Antibody Fv variants against a DUF2732 family protein from Enterobacteriaceae

Target sequence: MDNVLSIPRKTGKTELEQLFNEARIDERRTCAFSVSIRMESLAIHILREGMNGVEAAELLRREVARYEAESRGDWH

Starting Fv, with each chain numbered sequentially: VH: QVQLQQSGAELVKPGASVKLSCKASGYTLKDAVIYWVKQRPGQGLEWIGEINTLYDTTNFNEKFKSKATLTVDKSSSTAYMQLSSLTSEDSAVYYCTRQLYFDYWGQGTLVTVSA VL: DIQMTQSPASLSVSVGETVTITCRASENIGNSLAWYQQKQGKSPQLLVYAVSNLADGVPSRFSGSGSGTQYSLKINSLQSEDFGSYYCQHNYGRSRTFGGGTKLEIK

Predicted complex (target, then binder):
Amino acid sequence: MDNVLSIPRKTGKTELEQLFNEARIDERRTCAFSVSIRMESLAIHILREGMNGVEAAELLRREVARYEAESRGDWH
Amino acid sequence: QVQLQQSGAELVKPGASVKLSCKASGYTLKDAVIYWVKQRPGQGLEWIGEINTLYDTTNFNEKFKSKATLTVDKSSSTAYMQLSSLTSEDSAVYYCTRQLYFDYWGQGTLVTVSA
Amino acid sequence: DIQMTQSPASLSVSVGETVTITCRASENIGNSLAWYQQKQGKSPQLLVYAVSNLADGVPSRFSGSGSGTQYSLKINSLQSEDFGSYYCQHNYGRSRTFGGGTKLEIK
Repeated sequence: MDNVLSIPRKTGKTELEQLFNEARIDERRTCAFSVSIRMESLAIHILREGMNGVEAAELLRREVARYEAESRGDWH
Repeated sequence: QVQLQQSGAELVKPGASVKLSCKASGYTLKDAVIYWVKQRPGQGLEWIGEINTLYDTTNFNEKFKSKATLTVDKSSSTAYMQLSSLTSEDSAVYYCTRQLYFDYWGQGTLVTVSA
Repeated sequence: DIQMTQSPASLSVSVGETVTITCRASENIGNSLAWYQQKQGKSPQLLVYAVSNLADGVPSRFSGSGSGTQYSLKINSLQSEDFGSYYCQHNYGRSRTFGGGTKLEIK
């Protein structure tokens, strides 16, 4: 039947806002998943090396520096 | 979505070697750990070892240290386990899994060692 | 090496009953204890991690408890889909050892 050439049923702003929100949620999930994978690898390394609390804390503080660099766009 | 797809069943002769694969999809093995577990028919689960690609290290159950070799091809997101000098004791289903708490498991690969 | 002694090896029970499965570690393993379910012909699936945390999608009729060297998995009001094998596993330090398993059968 008719394909009504239409003004969007919602304003274009509302639909575009939904697309941006979906992209933000997807990106947050991707980042969280990547962090979870790396966290597992750090934990297994700590265990394999028999690190004490001081050594494990130092390793984690190096990872903090890595994530801070990433937040600035420097990690590539 | 995360999946671990394992290679198909193997029928091999004693003394031979076999290389099993575990392909990850939904993520990469760039900074990941992959664990391997053995289950003989009708029996329990046995941890073989793991490979940590962030540090390029392996860690093994002492029982399997001279039996199994673990590698990863990061470009294809595929982990491998090679089993050497096969005997009937090596006939089992072999699983790969991806986290310390083993939250995702491959479907398993049956290896049958028969003369 | 840390040994895990799991009991009972098998149970024959009816739907609606409450079941407790236990694991004893030969050394203190703290919170480094997980439980897995394996149905016939399937891969194992995580039920409980770090002693008492239910994995995603696991019904609340499952609960884990314990500390030190003694740990339990409890299944309240058992359902038909709960039959299969159950394994505890420690991941303390550099090793990971499974208990011998408990086969849960319908009576």

All structures and binding changes here are computed, not measured, and reflect how a model judged each variant's interface.

1. With heavy p.Gln99Gly in CDR-H3, the Fv was predicted to bind more tightly than the starting design. Gln99 had rested against target Glu40, whereas glycine hydrogen-bonded to it through the backbone. Heavy Arg98 also gained a salt bridge to Glu40, and heavy Tyr35 closed against it. Removing the side chain probably made room for the carboxylate to reach these partners. This variant became the best design so far.

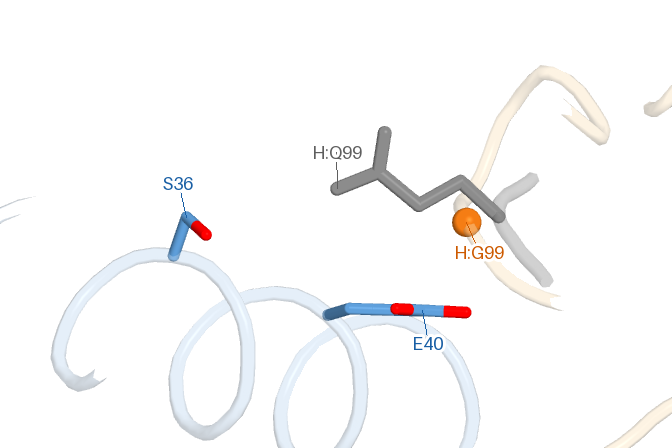
Heavy p.Gln99Gly near target Ser36 and Glu40, with the old side chain gray, the new one orange and target residues blue. Each close-up shows one of several predicted models, with close polar atoms joined by dashes; the discussion ignores those that don't recur across predictions.

2. Heavy p.Asn52Gln, p.Tyr55Arg and p.Thr57Asp, all in CDR-H2, sent predicted affinity far below that of the best design so far. Asn52 had hydrogen-bonded to the backbone of target Ser41, Tyr55 had covered Leu42, His45 and Leu59, and Thr57 had only grazed His45. The variant could not be placed reliably, so its contacts were unknown. A longer amide or a charge on that largely hydrophobic patch could each have been responsible.

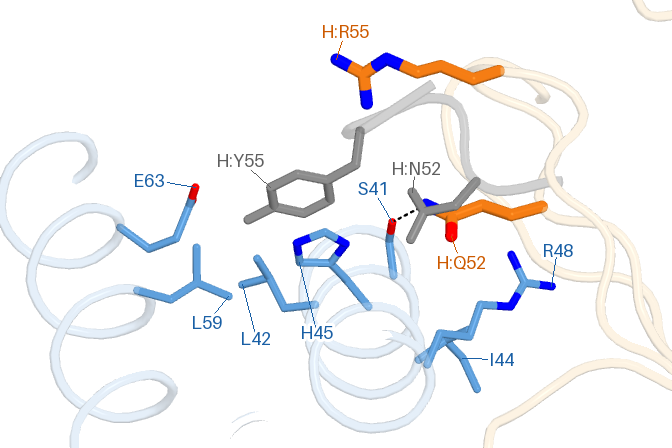
Heavy p.Asn52Gln and p.Tyr55Arg, with target Ser41, Leu42, His45 and Leu59.

3. The single swap heavy p.Arg98Glu, at the base of CDR-H3, was predicted to bind far more weakly. Arg98 had lain against target Phe33 while forming the salt bridge to Glu40. No dependable binding position emerged for the variant, but the likely problem was that an attraction to Glu40 had become a repulsion between acids.

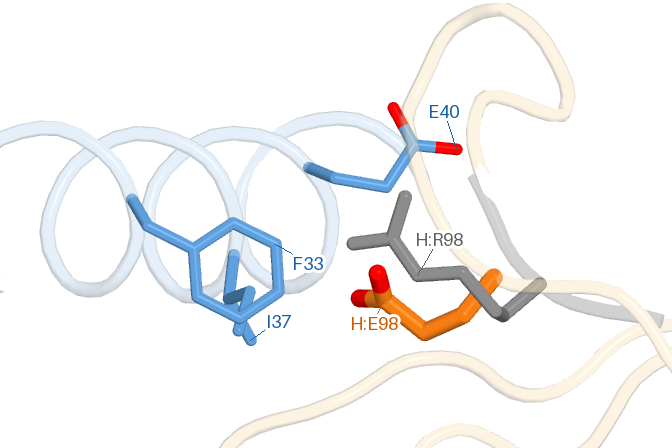
Heavy p.Arg98Glu, with target Phe33, Ile37 and Glu40.

4. Predicted affinity fell steeply for heavy p.Tyr35Arg in CDR-H1, combined with heavy p.Asn59Arg in CDR-H2 and p.Arg98Lys. Arg35 still touched target Ile44, but lacked the tyrosine's hydrogen bond to Glu40 and sat near the like charge of Arg48. Arg59 stayed against Arg48, and Lys98 kept the salt bridge but left Phe33. The Fv shifted, losing the heavy Gly99 bond to Glu40. Keeping the salt bridge was apparently not enough, though no one swap could be blamed.

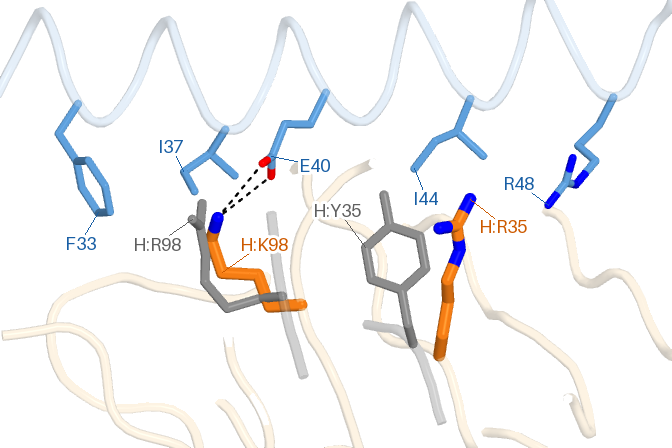
Heavy p.Tyr35Arg and p.Arg98Lys, with target Phe33, Glu40, Ile44 and Arg48.

5. Heavy p.Asp31Asn in CDR-H1, heavy p.Tyr55Phe and light p.Ser95Thr in CDR-L3 together raised predicted affinity. Asn31 kept its backbone hydrogen bond to target Ser41 but gave up the salt bridge to Arg38. Phe55 covered Leu42, His45 and Leu59, as tyrosine had. Thr95 brushed Arg48, where serine had made no lasting contact, and light Arg94 gained a backbone hydrogen bond to Arg48. A better fit around Arg48 may have helped, but the credit could not be divided. All three swaps were carried forward in the best design so far.

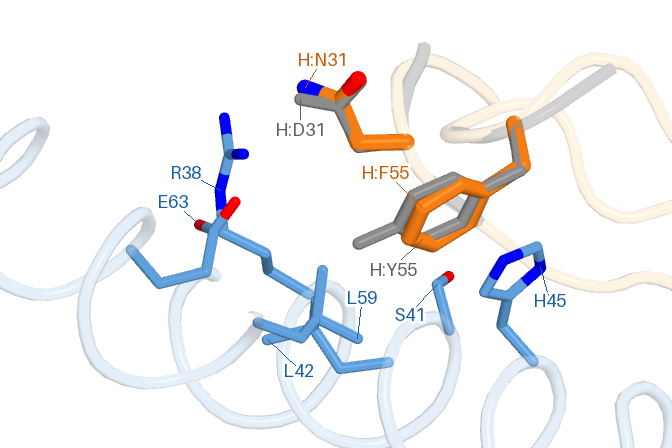
Heavy p.Tyr55Phe and p.Asp31Asn, with target Arg38, Ser41, Leu42, His45 and Leu59.

6. Light p.Asn91His, in CDR-L3, made the Fv bind more weakly in the prediction. Asn91 had hydrogen-bonded to target Arg48, while histidine made no consistent contact. Light Arg94 also stopped leaning on Arg48, and heavy Leu100 came away from Ile44. A small amide is a good hydrogen-bond acceptor for arginine, and the bulkier ring probably could not take up the same position.

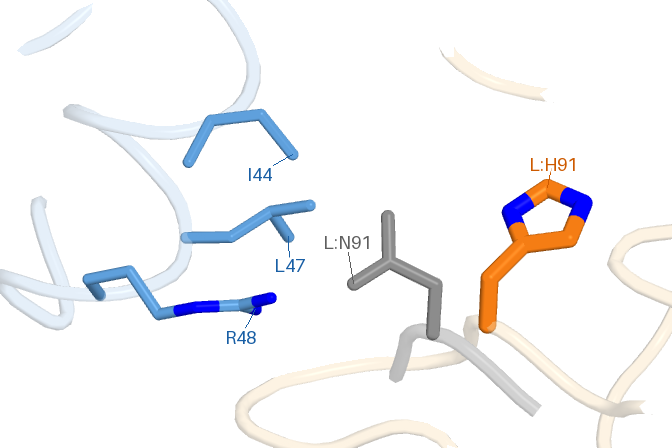
Light p.Asn91His, with target Ile44, Leu47 and Arg48.

7. A variant carrying heavy p.Tyr35Pro, p.Phe55Tyr and p.Leu100Asn was predicted to bind much more weakly. Its placement was too uncertain to read contacts from. Tyr35 and CDR-H3 Leu100 had each hydrogen-bonded to target Glu40, the leucine through its backbone, and both had lain against Ile44. Proline lacks the hydroxyl and can distort a strand, while asparagine offers little hydrophobic surface. These seemed likelier causes than Tyr55, which earlier designs had accommodated.

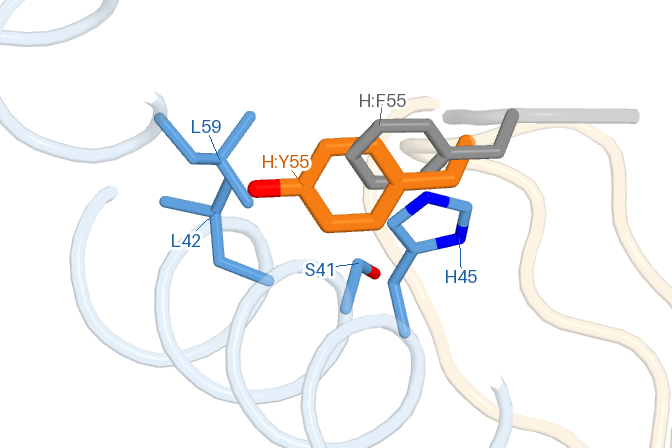
Heavy p.Phe55Tyr, with the variant laid onto the earlier design's pose, beside target Ser41, Leu42, His45 and Leu59.

8. Heavy p.Asn31Asp, p.Glu50Leu in CDR-H2 and p.Leu100Arg left predicted affinity about level. Asp31 restored the salt bridge to target Arg38, while Leu50 stayed against Ile44 but lost glutamate's salt bridge to Arg48. Arg100 only skimmed Glu40 and did not reach Ile44. Heavy Thr57, Thr58 and Asn59 made new contacts with Arg48, while heavy Tyr35 loosened from Glu40 and Ile44. Gains and losses may have cancelled, and the swaps were not kept.

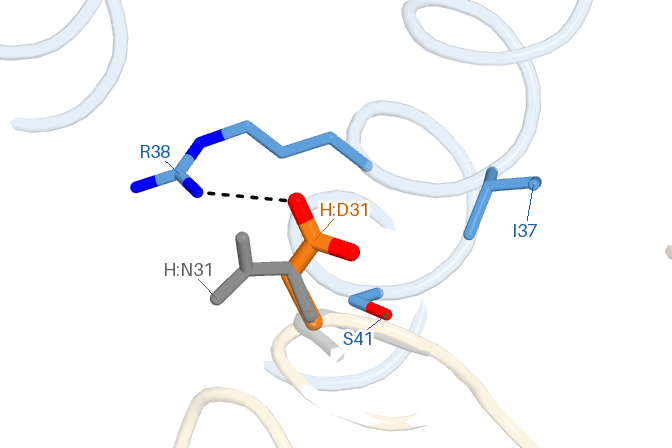
Heavy p.Asn31Asp, with target Ile37, Arg38 and Ser41.

9. Combining heavy p.Tyr27Phe in CDR-H1, p.Leu54Ala in CDR-H2 and p.Leu100Pro brought a large fall in predicted affinity. Phe27 preserved the contacts with target Phe33 and Ile37. Ala54 scarcely reached Arg38 and Ser41 and left Leu42, all of which leucine had covered. Pro100, having no backbone NH, lost the hydrogen bond to Glu40, and it also left Ile44. Heavy Arg98 and Gly99 released Glu40, although light Arg96 gained a salt bridge to it. The disturbed Glu40 site and the smaller residue at 54 were both plausible causes.

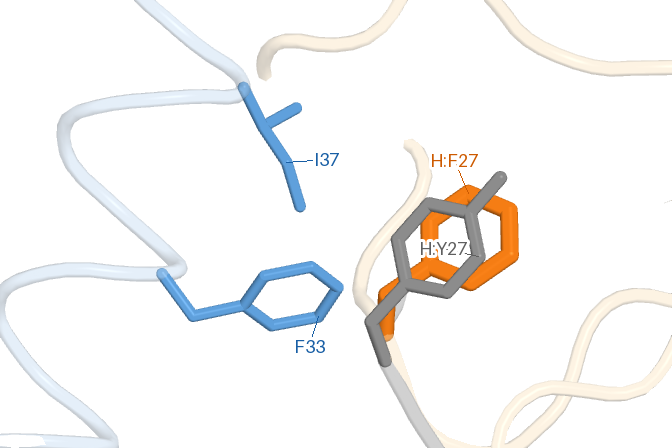
Heavy p.Tyr27Phe, with target Phe33 and Ile37.

10. On its own, heavy p.Phe55Tyr made no real difference to predicted affinity. Tyrosine still lay over target Leu42 and His45, though no longer Leu59. Either aromatic ring seemed to suit this patch, so the hydroxyl alone was unlikely to explain variant 5 or 7. Phe55 was retained.

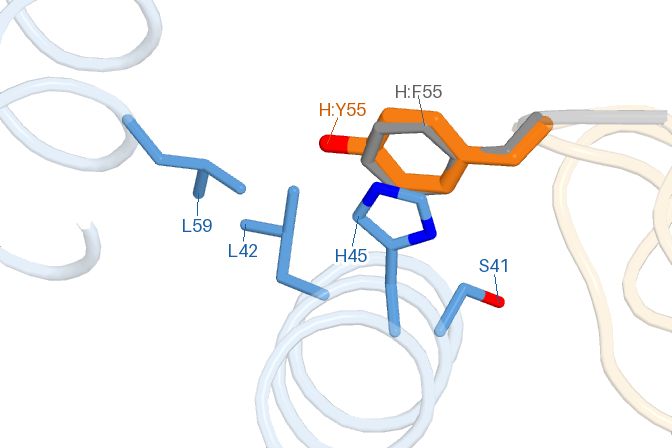
Heavy p.Phe55Tyr, with target Ser41, Leu42, His45 and Leu59.

11. With light p.Arg94Leu in CDR-L3, the Fv was predicted to bind about as tightly as the best design so far. Arg94 had hydrogen-bonded with target Arg48 as well as lying against it, and leucine kept only the packing. Those bonds may have added little, or their loss may have been offset by removing a positive charge beside Arg48. The swap was not adopted.

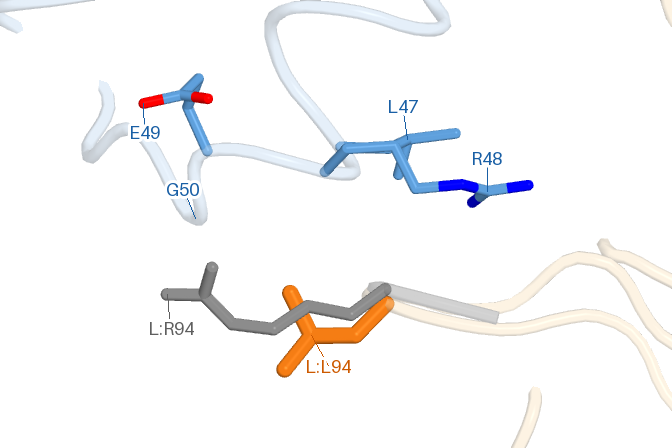
Light p.Arg94Leu, with target Leu47, Arg48, Glu49 and Gly50.

12. Predicted affinity fell sharply with heavy p.Tyr27Arg, p.Phe55Leu and p.Asn59Leu. Arg27 left target Ile37, stayed on Phe33 and reached Arg29 and Thr30. Leu55 touched only His45, giving up Leu42 and Leu59, while heavy Leu59 met Arg48 as asparagine had. Heavy Val33 and Tyr35 lost their hold on Glu40. Replacing both aromatic rings may have unsettled the fit along the helix, though their separate effects were unknown.

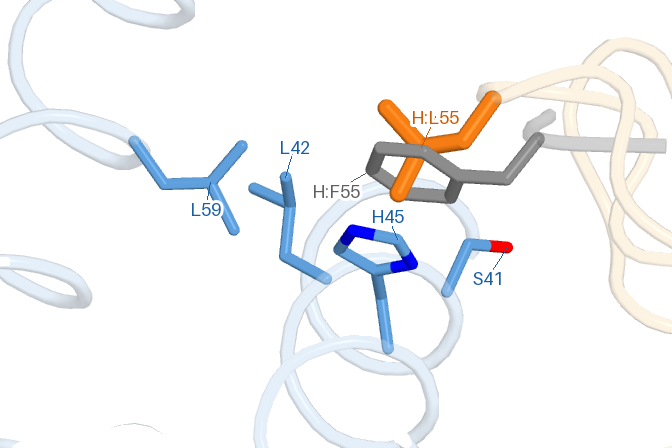
Heavy p.Phe55Leu, with target Ser41, Leu42, His45 and Leu59.

13. Heavy p.Gly99His, joined by light p.Gly93Lys and p.Arg94Gln in CDR-L3, was predicted to bind more weakly. His99 pressed against target Glu40 without glycine's backbone hydrogen bond. Lys93 lost the backbone bond to Arg48 and only grazed Leu47, while Gln94 stayed against Arg48 and hydrogen-bonded to the Leu47 backbone. Heavy Val33 and Tyr35 drew away from Glu40. A side chain at 99 probably crowded Glu40, as glutamine seemed to have done, but the light swaps could also have contributed.

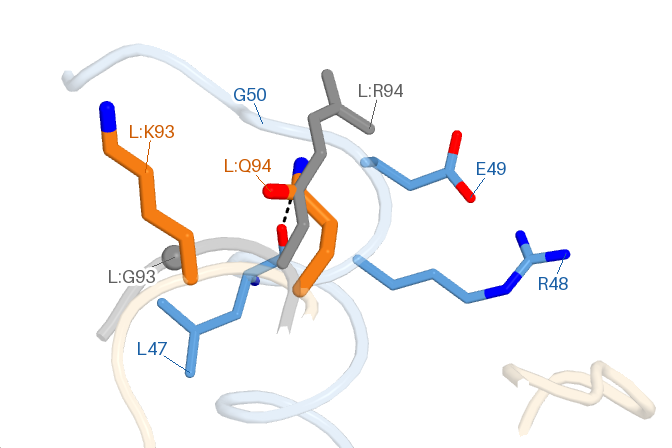
Light p.Arg94Gln and p.Gly93Lys, with target Leu47, Arg48, Glu49 and Gly50.

14. Light p.Arg94Lys left predicted affinity essentially unchanged. Like leucine, lysine lay against target Arg48 without the arginine's hydrogen bonds. Since a charged and an uncharged replacement fared alike, neither those bonds nor the charge appeared to matter much here. Arg94 stayed.

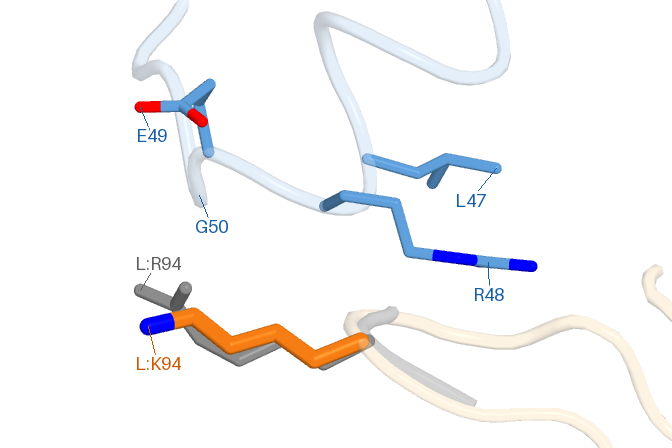
Light p.Arg94Lys, with target Leu47, Arg48, Glu49 and Gly50.

15. After light p.Thr95Ser, predicted affinity held steady, and Thr95 was kept. Both side chains made only glancing contact with target Arg48, so the methyl group seemed to matter little. Two of the swaps in variant 5 had now been reversed singly without a clear cost. That left its gain unexplained, since Asn31 was never tested alone.

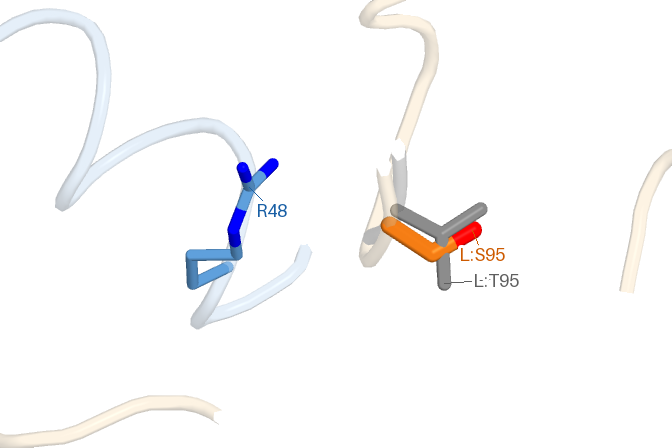
Light p.Thr95Ser, with target Arg48.

16. Heavy p.Val33His, in CDR-H1, was predicted to bind far more weakly. Valine had nestled among target Glu40, Ser41 and Ile44, whereas histidine reached only Ile44. Heavy Tyr35 lost its hydrogen bond to Glu40, heavy Glu50 left Ile44, and heavy Asp103 ended up near the like charge of Glu40. The larger, polar ring probably did not fit this tight spot and displaced the contacts around it.

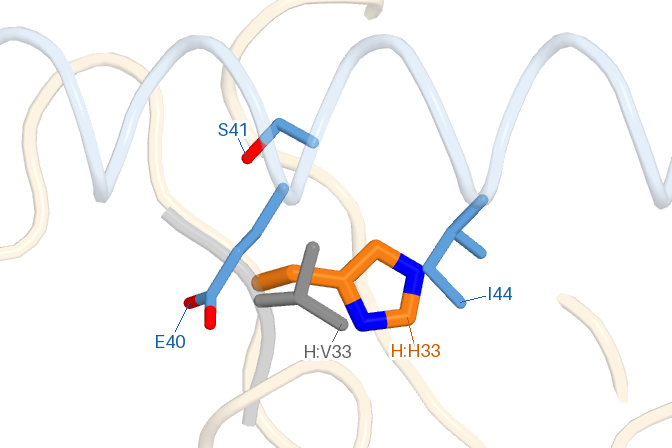
Heavy p.Val33His, with target Glu40, Ser41 and Ile44.

The best design overall was variant 5, carrying heavy p.Asp31Asn, p.Tyr55Phe and p.Gln99Gly with light p.Ser95Thr. It was predicted to bind far more tightly than the starting Fv, with moderate confidence in the modelled interface.

Final sequence: VH: QVQLQQSGAELVKPGASVKLSCKASGYTLKNAVIYWVKQRPGQGLEWIGEINTLFDTTNFNEKFKSKATLTVDKSSSTAYMQLSSLTSEDSAVYYCTRGLYFDYWGQGTLVTVSA VL: DIQMTQSPASLSVSVGETVTITCRASENIGNSLAWYQQKQGKSPQLLVYAVSNLADGVPSRFSGSGSGTQYSLKINSLQSEDFGSYYCQHNYGRTRTFGGGTKLEIK

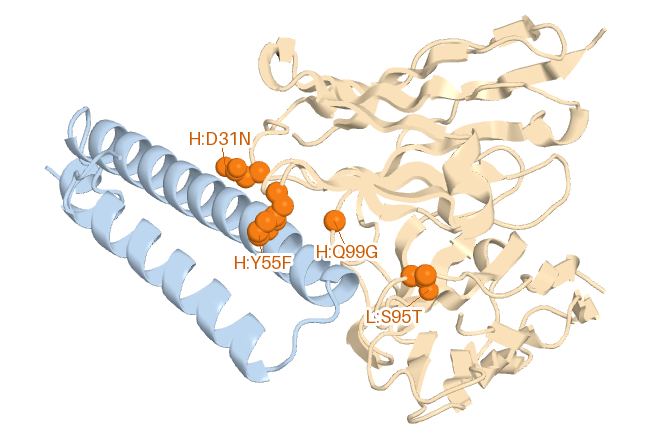
The whole final complex, with the target pale blue, the Fv pale orange and the side chains that differ from the start as orange spheres.

The predictions favored a binder fitted along the target helix from Phe33 to Arg48, with particular care around Glu40. That acid was best served by a positive side chain at heavy 98, the hydroxyl of heavy Tyr35, and backbone hydrogen bonds from heavy Gly99 and Leu100. Next to it, the small hydrophobic heavy Val33 suited the space among Glu40, Ser41 and Ile44.

Aromatic rings at heavy 27 and 55 covered the target's Phe33 and Ile37 and its Leu42 and His45, respectively, and heavy Asn52 and Leu54 met Ser41. Replacements at 27, 52 and 54 came only in combinations, so the case for those residues was less direct. Target Arg48 favored a small hydrogen-bond acceptor at light 91, while light 94 and 95 tolerated the single swaps tried.

The clearest things to avoid were an acid at heavy 98, a bulky polar ring at heavy 33 or light 91, and a large side chain at heavy 99. Proline at heavy 35 or 100 and non-aromatic residues at heavy 55 also appeared only in variants predicted to bind much more weakly, though always alongside other swaps.